# Nanobody substitutions against a DUF1492 protein

The target is a DUF1492 domain-containing protein from Peptoniphilus.

Target sequence: MTKKEFREIIYLDHLINSKLRLLDNLKSSRLQVKGMQLKSDVVQVSKQGNKQEDLIIRILDLEKEITKDIDKLIREKKKAKTIIDKLDGPYKVIMSMRYLECMKWEEIAYRLDYSIQAVYKIHGQALKRVE

Starting nanobody, numbered sequentially along its chain: QVQLQESGGGLVQAGGSLRLSCTVSGRTGGRYTLGWFRQAAGKGREFVAAMLWLIDRTYHTDSVKGRFTISKDSAKNTMYLQMNSLKPEDTAVYYCAHSRRFNDGETDIYVDNWGQGTQVTVSS

A model of the two together, with the target as the first chain:
């Protein structure tokens, strides 16, 4: 795998997290629209029905997108795991934390009790070993 | 910040069934995975099953496929593990686990929070 392919794993992880936050917001908005209907029963029935129907469609579409993105992430992580498992010592540990667990650099450094500069150096060396 | 409450363990004869429950409270964060791990006496904890909460994607280890089923009740914020056709080898402490990260048991095996555990004992 290339450096670009490893970065795609991180991009997909961030994208999925962003879409999950959007999904949560849409589901919360659906509950708020339902509450308005209970308080304003006589205002505009067709307009209220269209809003709920639109939110349901958006939620279903987003769930489909997230499922496809998760399926891709799993495939890419399996490819990465096969390569990372051939590494030893701190190279395997840092590459696993970064690309299999999708951990931030600062958290990796904290958990290993390394400086962030040491983590970057070991990561760079690990990438050379897998390319 | 996340609290996990397990229940449903006990003693059962081989071939029997149990249902474990795990109720989640507190803030769970973005990516939300709940799962079950088990630890037999003298061994490490091993993955059993997990669920991606918002989209109902589930995973099981090979040794429990077809016998154990993970499910949820979103209104009660509770995850279940239905255990059928139990074997003495299934005897262990079962732990509910929470992760803010993807955890399918194959590629992403860390846990952010653990429950206290519930004992399952399967007699022959």
């Amino acid at each position: 795998m290339t450096k670009k392919e490893f970065r795609e794993i991180i991009y997909l992880d961030h994208l999925i997290n962003s879409k999950l936050r959007l999904l949560d917001n849409l589901k919360s908005s659906r509950l708020q629209v339902k509450g308005m209907q209970l308080k304003s029963d006589v205002v505009q029935v067709s307009k209220q029905g269209n809003k709920q129907e639109d939110l349901i469609i958006r939620i279903l579409d987003l769930e489909k997108e997230i499922t496809k993105d998760i399926d891709k992430l799993i495939r890419e992580k399996k490819k990465a795991k096969t390569i990372i498992d051939k590494l030893d010592g701190p190279y395997k540990v840092i590459m696993s934390m970064r690309y299999l667990e999708c951990m931030k650099w600062e958290e990796i450094a904290y958990r290993l009790d390394y400086s962030i500069q040491a983590v970057y150096k070991i990561h760079g060396q690990a990438l050379k070993r897998v390319e | 910040q996340v609290q996990l409450q397990e229940s449903g363990g006990g003693l059962v004869q081989a071939g029997g069934s149990l249902r474990l429950s795990c109720t989640v409270s507190g803030r769970t964060g973005g990516r939300y995975t709940l799962g079950w791990f088990r630890q037999a006496a003298g061994k490490g904890r091993e993955f059993v099953a997990a669920m991606l909460w918002l989209i109902d994607r589930t995973y099981h280890t090979d040794s429990v496929k077809g016998r154990f089923t993970i499910s949820k009740d979103s209104a009660k914020n509770t995850m279940y593990l239905q255990m059928n056709s139990l074997k003495p080898e299934d005897t262990a402490v079962y732990y509910c686990a929470h992760s803010r990260r993807f955890n399918d048991g194959e590629t992403d095996i860390y846990v952010d929070n653990w429950g206290q555990g519930t004992q399952v004992t399967v007699s022959s």

All structures and binding outcomes here are computed predictions, not measurements.

## Trial 1: L54F and R57Q

Problem: The starting binder is the template, the best design so far. In its CDR2, L54 rests against target L20 and R57 forms a salt bridge with target D71. Do L54F and R57Q together raise, lower or preserve predicted binding?

Solution: They lower it, and no reliable pose emerges. Either the bulkier ring or the lost charge could be responsible.

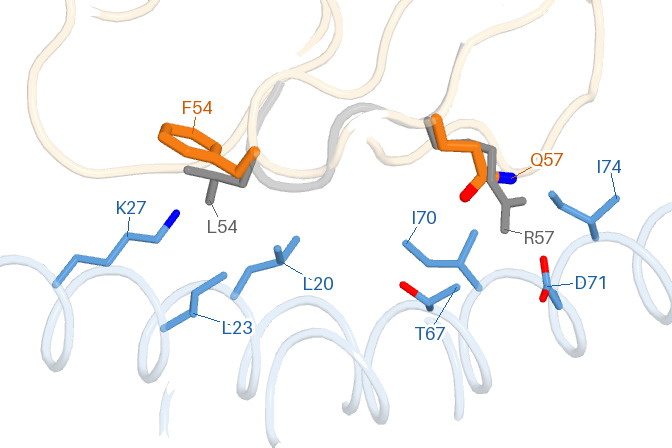
L54F and R57Q overlaid on the template's pose near target L20 and D71, with old side chains gray, new ones orange and target residues blue. In every panel, a dashed line is a polar contact in that particular model; the description keeps to bonds found in a majority of the models.

## Trial 2: I55E and Y110I

Problem: Binder I55 (CDR2) lies against target I66, and binder Y110 (CDR3) against target E101. Would I55E with Y110I disrupt binding?

Solution: Yes, predicted binding declines and the pose becomes uncertain. A carboxylate probably suits the nonpolar I66 poorly, but neither substitution is isolated.

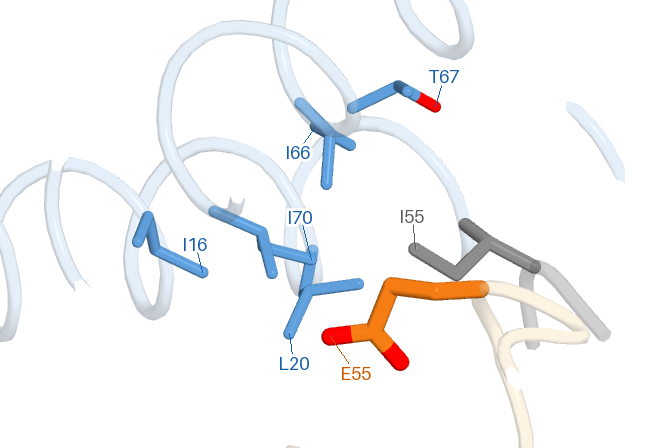
I55E near target L20, I66 and I70.

## Trial 3: R57Q

Problem: If we introduce R57Q alone, where the binder's arginine pairs with target D71, should we expect improvement?

Solution: No, expect a decline, with no dependable pose. Glutamine may give up the salt bridge without offering enough contact surface in return.

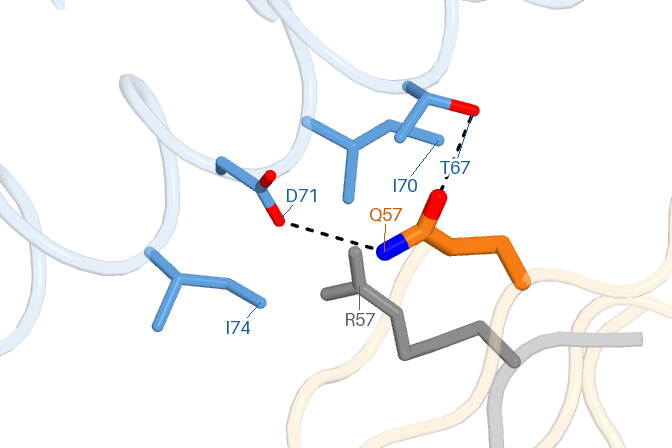
R57Q beside target T67, I70, D71 and I74.

## Trial 4: I55N and D104R

Problem: Binder I55 contacts target I66, while binder D104 (CDR3) only grazes target I74. Does I55N with D104R hurt binding?

Solution: Yes, it is predicted to hurt, and the binder cannot be placed confidently. Both put polar groups near hydrophobic target residues, so either may contribute.

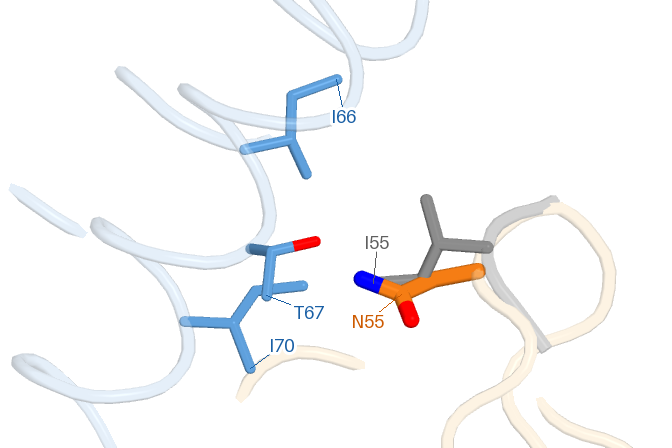
I55N overlaid on the template's pose near target I66, T67 and I70.

## Trial 5: D108A

Problem: Binder D108 (CDR3) sits close to the similarly charged target E101. Is the predicted effect of D108A on affinity enhancing, neutral or detrimental?

Solution: Neutral, so the template stays. Alanine removes the like-charge pairing and meets target L100, suggesting that the repulsion costs little.

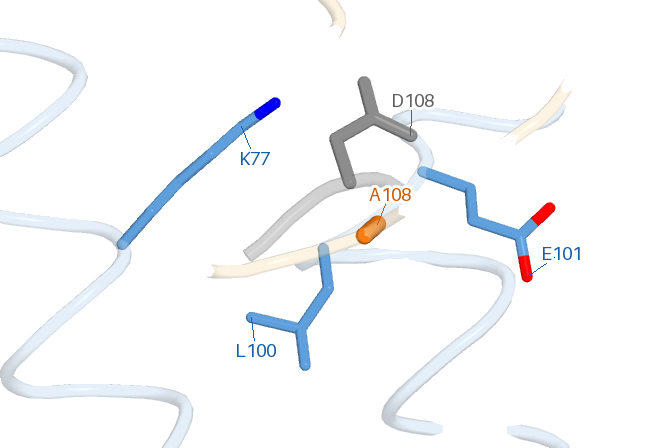
D108A near target K77, L100 and E101.

## Trial 6: L52K

Problem: Consider L52K in CDR2, where the binder's leucine leans on target I70. Does it raise, lower or preserve predicted binding?

Solution: It lowers it, leaving the binding mode unresolved. Bringing a charge against a hydrophobic helix face is probably costly.

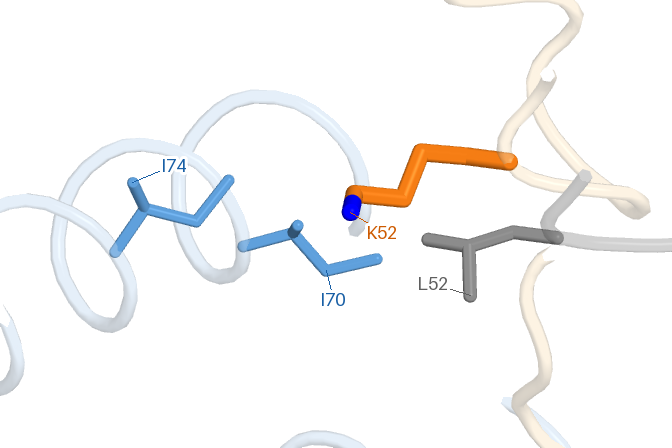
L52K beside target I70 and I74.

## Trial 7: I55W

Problem: Would I55W, replacing the binder isoleucine that touches target I66, disrupt binding?

Solution: Yes, binding is predicted to suffer, and no convincing pose remains. Tryptophan is largely hydrophobic too, so its size or shape is the likelier problem.

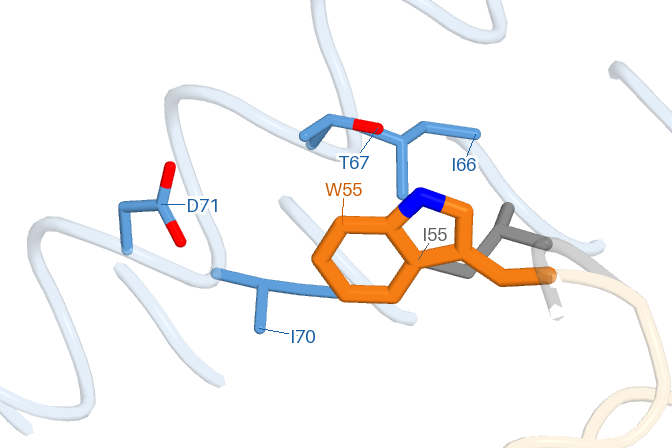
I55W overlaid on the template's pose near target I66, T67, I70 and D71.

## Trial 8: L52E, L54V and I55T

Problem: Binder L52, L54 and I55 contact target I70, L20 and I66, respectively. If we introduce L52E, L54V and I55T, should we expect improvement?

Solution: No, expect weaker binding and an uncertain pose. Adding charge and trimming nonpolar surface plausibly erodes CDR2's hydrophobic patch, though the individual effects are unknown.

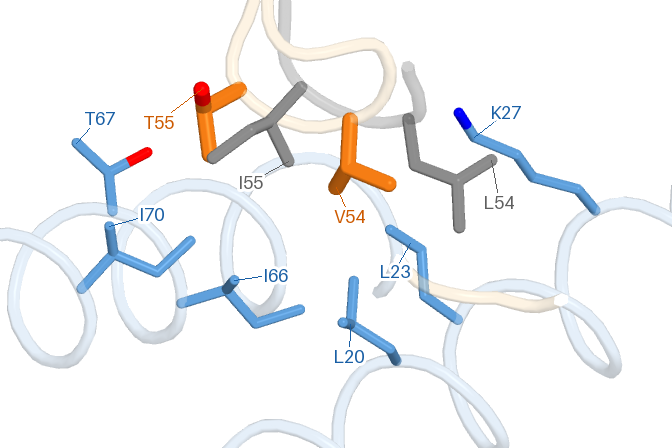
L54V and I55T near target L20, L23, I66 and I70.

## Trial 9: D104A

Problem: Binder D104 makes only glancing contact with target I74. Does D104A hurt binding?

Solution: No, it is predicted to help, and this variant becomes the template. Alanine still just brushes I74, but removing a charge near that nonpolar residue may let the interface settle differently.

Binder L54 gains contact with target L23, and binder R101 hydrogen-bonds to the backbone of target E101. Meanwhile, binder R31 loses its salt bridge to target D13 and approaches the positive target R21. Binder L52 and F102 lose their packing with target I70 and I74, respectively.

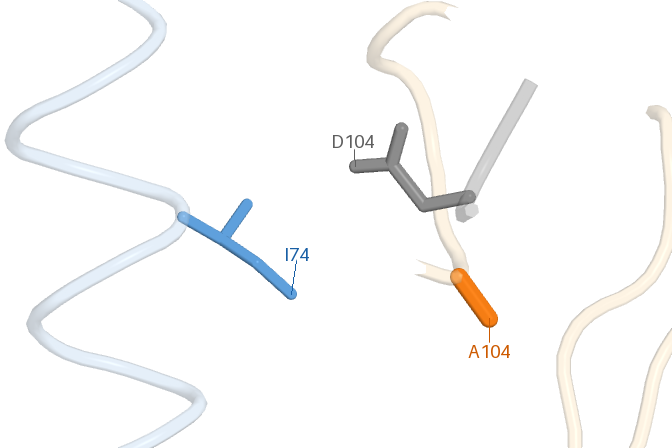
D104A beside target I74.

## Trial 10: L54A

Problem: Binder L54 now nestles against target L20, L23 and D24, and makes a backbone hydrogen bond with target K27. Is the predicted effect of L54A enhancing, neutral or detrimental?

Solution: Strongly detrimental, with no trustworthy pose. A methyl group presumably cannot fill the space that leucine occupies.

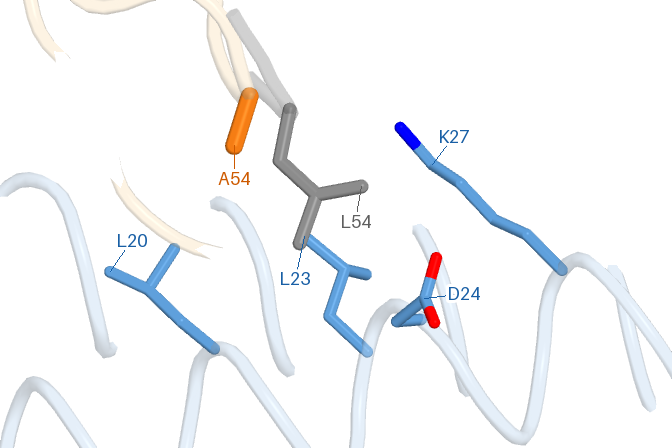
L54A among target L20, L23, D24 and K27.

## Trial 11: I55F and E106Q

Problem: Binder I55 lightly touches target L20, L23, E63, I66, T67 and I70, while binder E106 (CDR3) has no stable contact. Do I55F and E106Q raise, lower or preserve predicted binding?

Solution: They lower it sharply, and the pose is no longer reliable. A ring may crowd position 55, as suspected for tryptophan, but E106Q cannot be excluded.

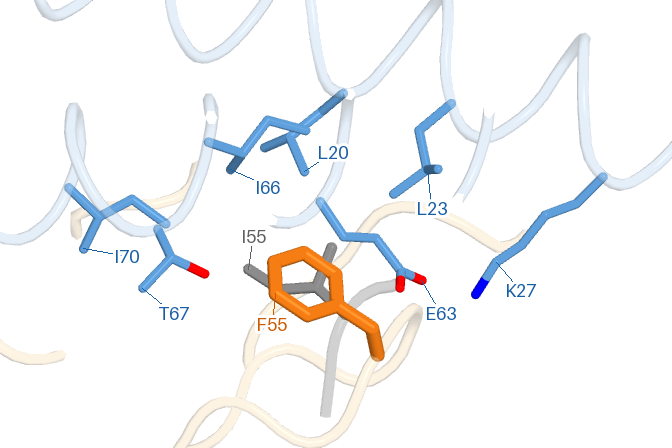
I55F near target L20, L23, I66 and I70.

## Trial 12: Y59L

Problem: Binder Y59 (CDR2) skims target I70 and I74. Would Y59L disrupt binding?

Solution: Yes, predicted binding weakens. Leucine keeps no lasting target contact, and binder F102 loses its packing with target D13 and N17. Tyrosine's longer reach may help hold the binder in position.

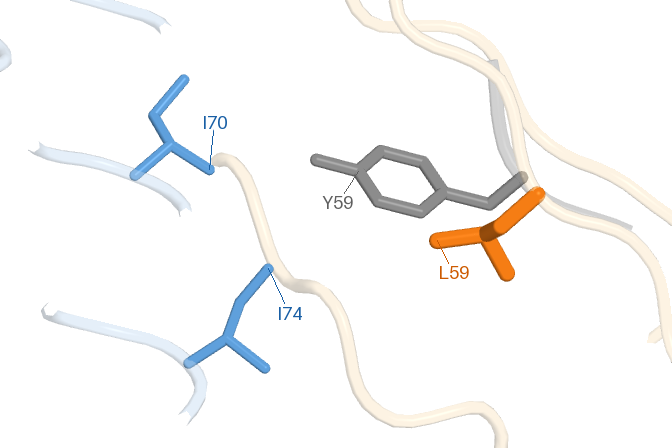
Y59L near target I70 and I74.

## Trial 13: R57Y, G105N and Y110P

Problem: Binder R57 lies against target I70 and pairs with D71. Binder G105 (CDR3) has no persistent contact, while binder Y110 hydrogen-bonds to target E107 and R111, also resting against the latter. If we introduce R57Y, G105N and Y110P, should we expect improvement?

Solution: No, expect no meaningful change, so the template stays. Y57 spreads across target T67, I70, D71 and I74 and hydrogen-bonds to D71. N105 grazes target L100, but P110 loses the tyrosine's contacts. Binder N103 and A104 gain contacts while binder F102 loses some, so gains and losses may cancel.

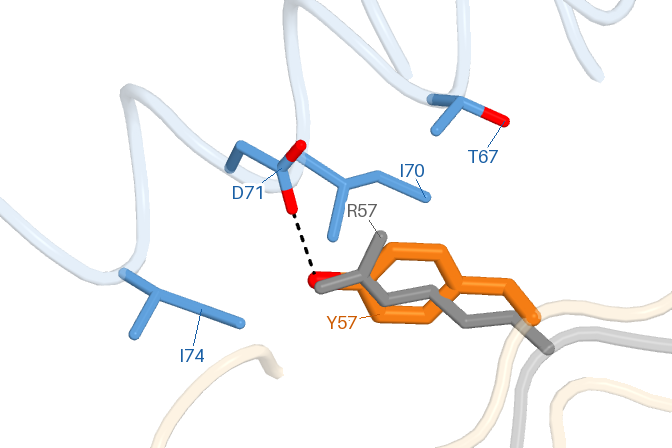
R57Y beside target T67, I70, D71 and I74.

## Trial 14: L54I

Problem: Binder L54 fits against target L20, L23 and D24, with a backbone hydrogen bond to K27. Does L54I hurt binding?

Solution: Yes, it is predicted to hurt. The hydrogen bond survives, but the side-chain packing goes. Binder R31 regains its salt bridge to target D13, while binder F102 slips off target D13 and N17. Isoleucine matches leucine in size, so its earlier branching probably fits less well.

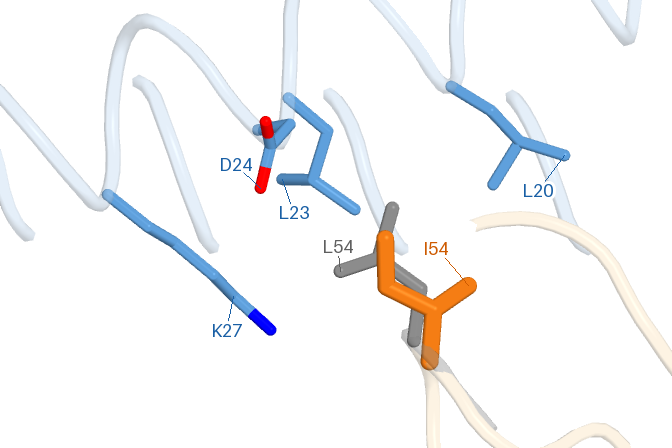
L54I among target L20, L23, D24 and K27.

## Trial 15: R57Y, S99A and T107S

Problem: Binder R57 contacts target I70 and D71. In CDR3, S99 has no regular target contact and T107 brushes target K77. Is the predicted effect of R57Y, S99A and T107S enhancing, neutral or detrimental?

Solution: Enhancing, and all three enter the template. Y57 again covers target T67, I70, D71 and I74, hydrogen-bonding to D71. S107 hydrogen-bonds to target E101, while A99 remains uninvolved.

Binder L54 and I55 gain packing with target K27 and L23, respectively, and framework D62 forms a salt bridge with target K78. Binder R101 and F102 lose some contacts. Tyrosine's ring and hydroxyl plausibly suit this partly nonpolar, partly acidic patch, but no substitution earns sole credit.

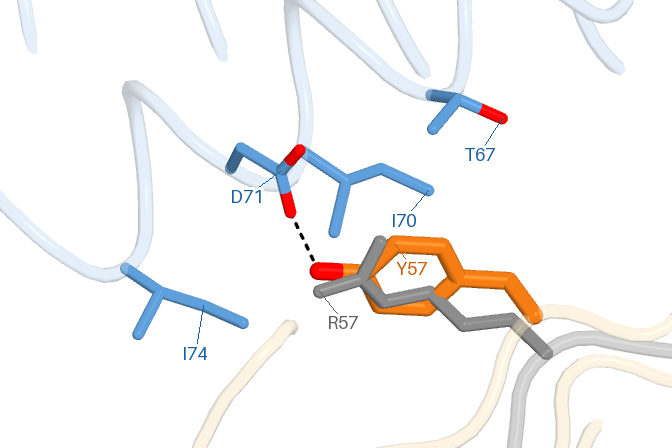
R57Y beside target T67, I70, D71 and I74.

## Trial 16: L54F

Problem: Consider L54F alone, where the binder's leucine now contacts target L20, L23, D24 and K27. Does it raise, lower or preserve predicted binding?

Solution: It lowers it. Phenylalanine retains the other contacts, including the backbone hydrogen bond, but loses D24. Together with the alanine and isoleucine results, this suggests that the site prefers leucine's particular shape.

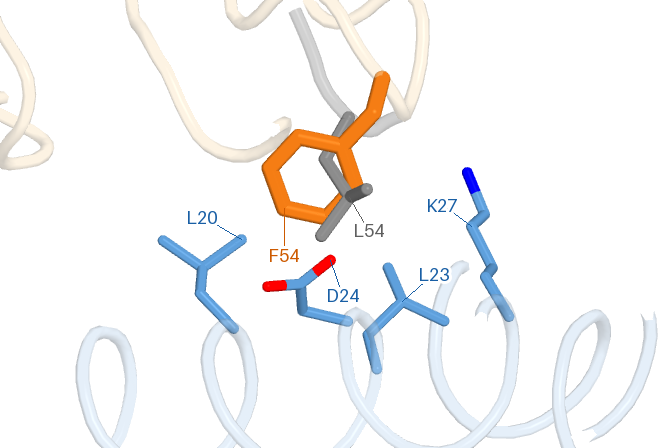
L54F among target L20, L23, D24 and K27.

## Trial 17: D56G and G105N

Problem: Binder D56 (CDR2) has no consistent target contact, and binder G105 just reaches target K77. Would D56G with G105N disrupt binding?

Solution: No, predicted binding improves, and both enter the template. N105 hydrogen-bonds to target E101 and the backbone of target L100, while G56 makes no steady contact. Binder I109 gains packing with target R111, and binder I55 loses it with target L23. The new hydrogen bonds may explain the gain, though glycine could also help by relaxing CDR2.

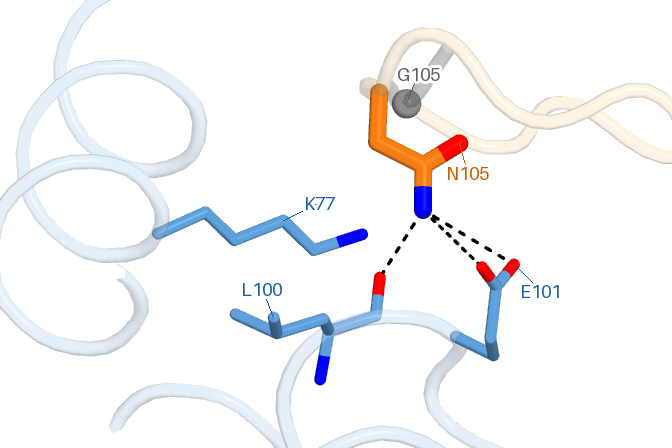
G105N near target K77, L100 and E101.

## What this target wants from a binder

The best design carries D56G, R57Y, S99A, D104A, G105N and T107S. It has a confidently modelled interface and is predicted to bind far better than the starting nanobody.

Final sequence: QVQLQESGGGLVQAGGSLRLSCTVSGRTGGRYTLGWFRQAAGKGREFVAAMLWLIGYTYHTDSVKGRFTISKDSAKNTMYLQMNSLKPEDTAVYYCAHARRFNANESDIYVDNWGQGTQVTVSS

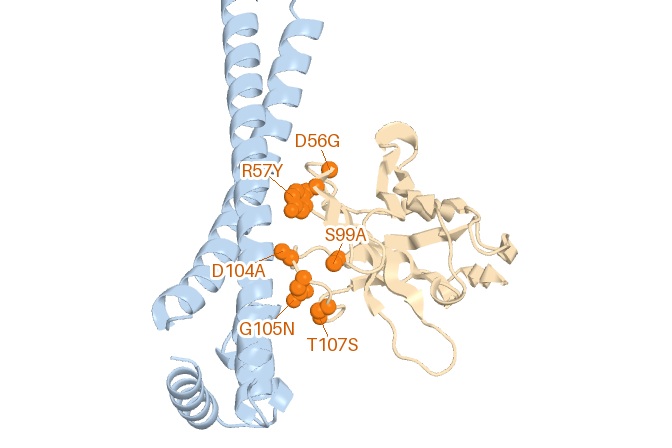
The final complex, with the target pale blue, the binder pale orange and the changed side chains as orange spheres.

The predictions favor aliphatic CDR2 side chains against the target's helices: L52 at target L20, L54 at target L20, L23, D24 and K27, and I55 at target E63 and I66. Tyrosines at binder positions 57 and 59 cover the region around target I74, with Y57 also hydrogen-bonding to target D71.

In CDR3, they favor a small, uncharged residue at 104, the only improvement isolated to one substitution. In the final model, binder A104 meets target L73, F102 meets target I16 and I70, and I109 meets target E101, M103 and R111. The neutral polar binder residues N103, N105 and S107 hydrogen-bond to target E101. Salt bridges join binder R31, D62 and R101 to target D24, K78 and D13, respectively.

The predictions argue against reshaping binder L54, putting charge at 52, using glutamine at 57 or shortening Y59 to leucine. Every variant with an aromatic or polar residue at 55 also fares worse, although only tryptophan is tested alone.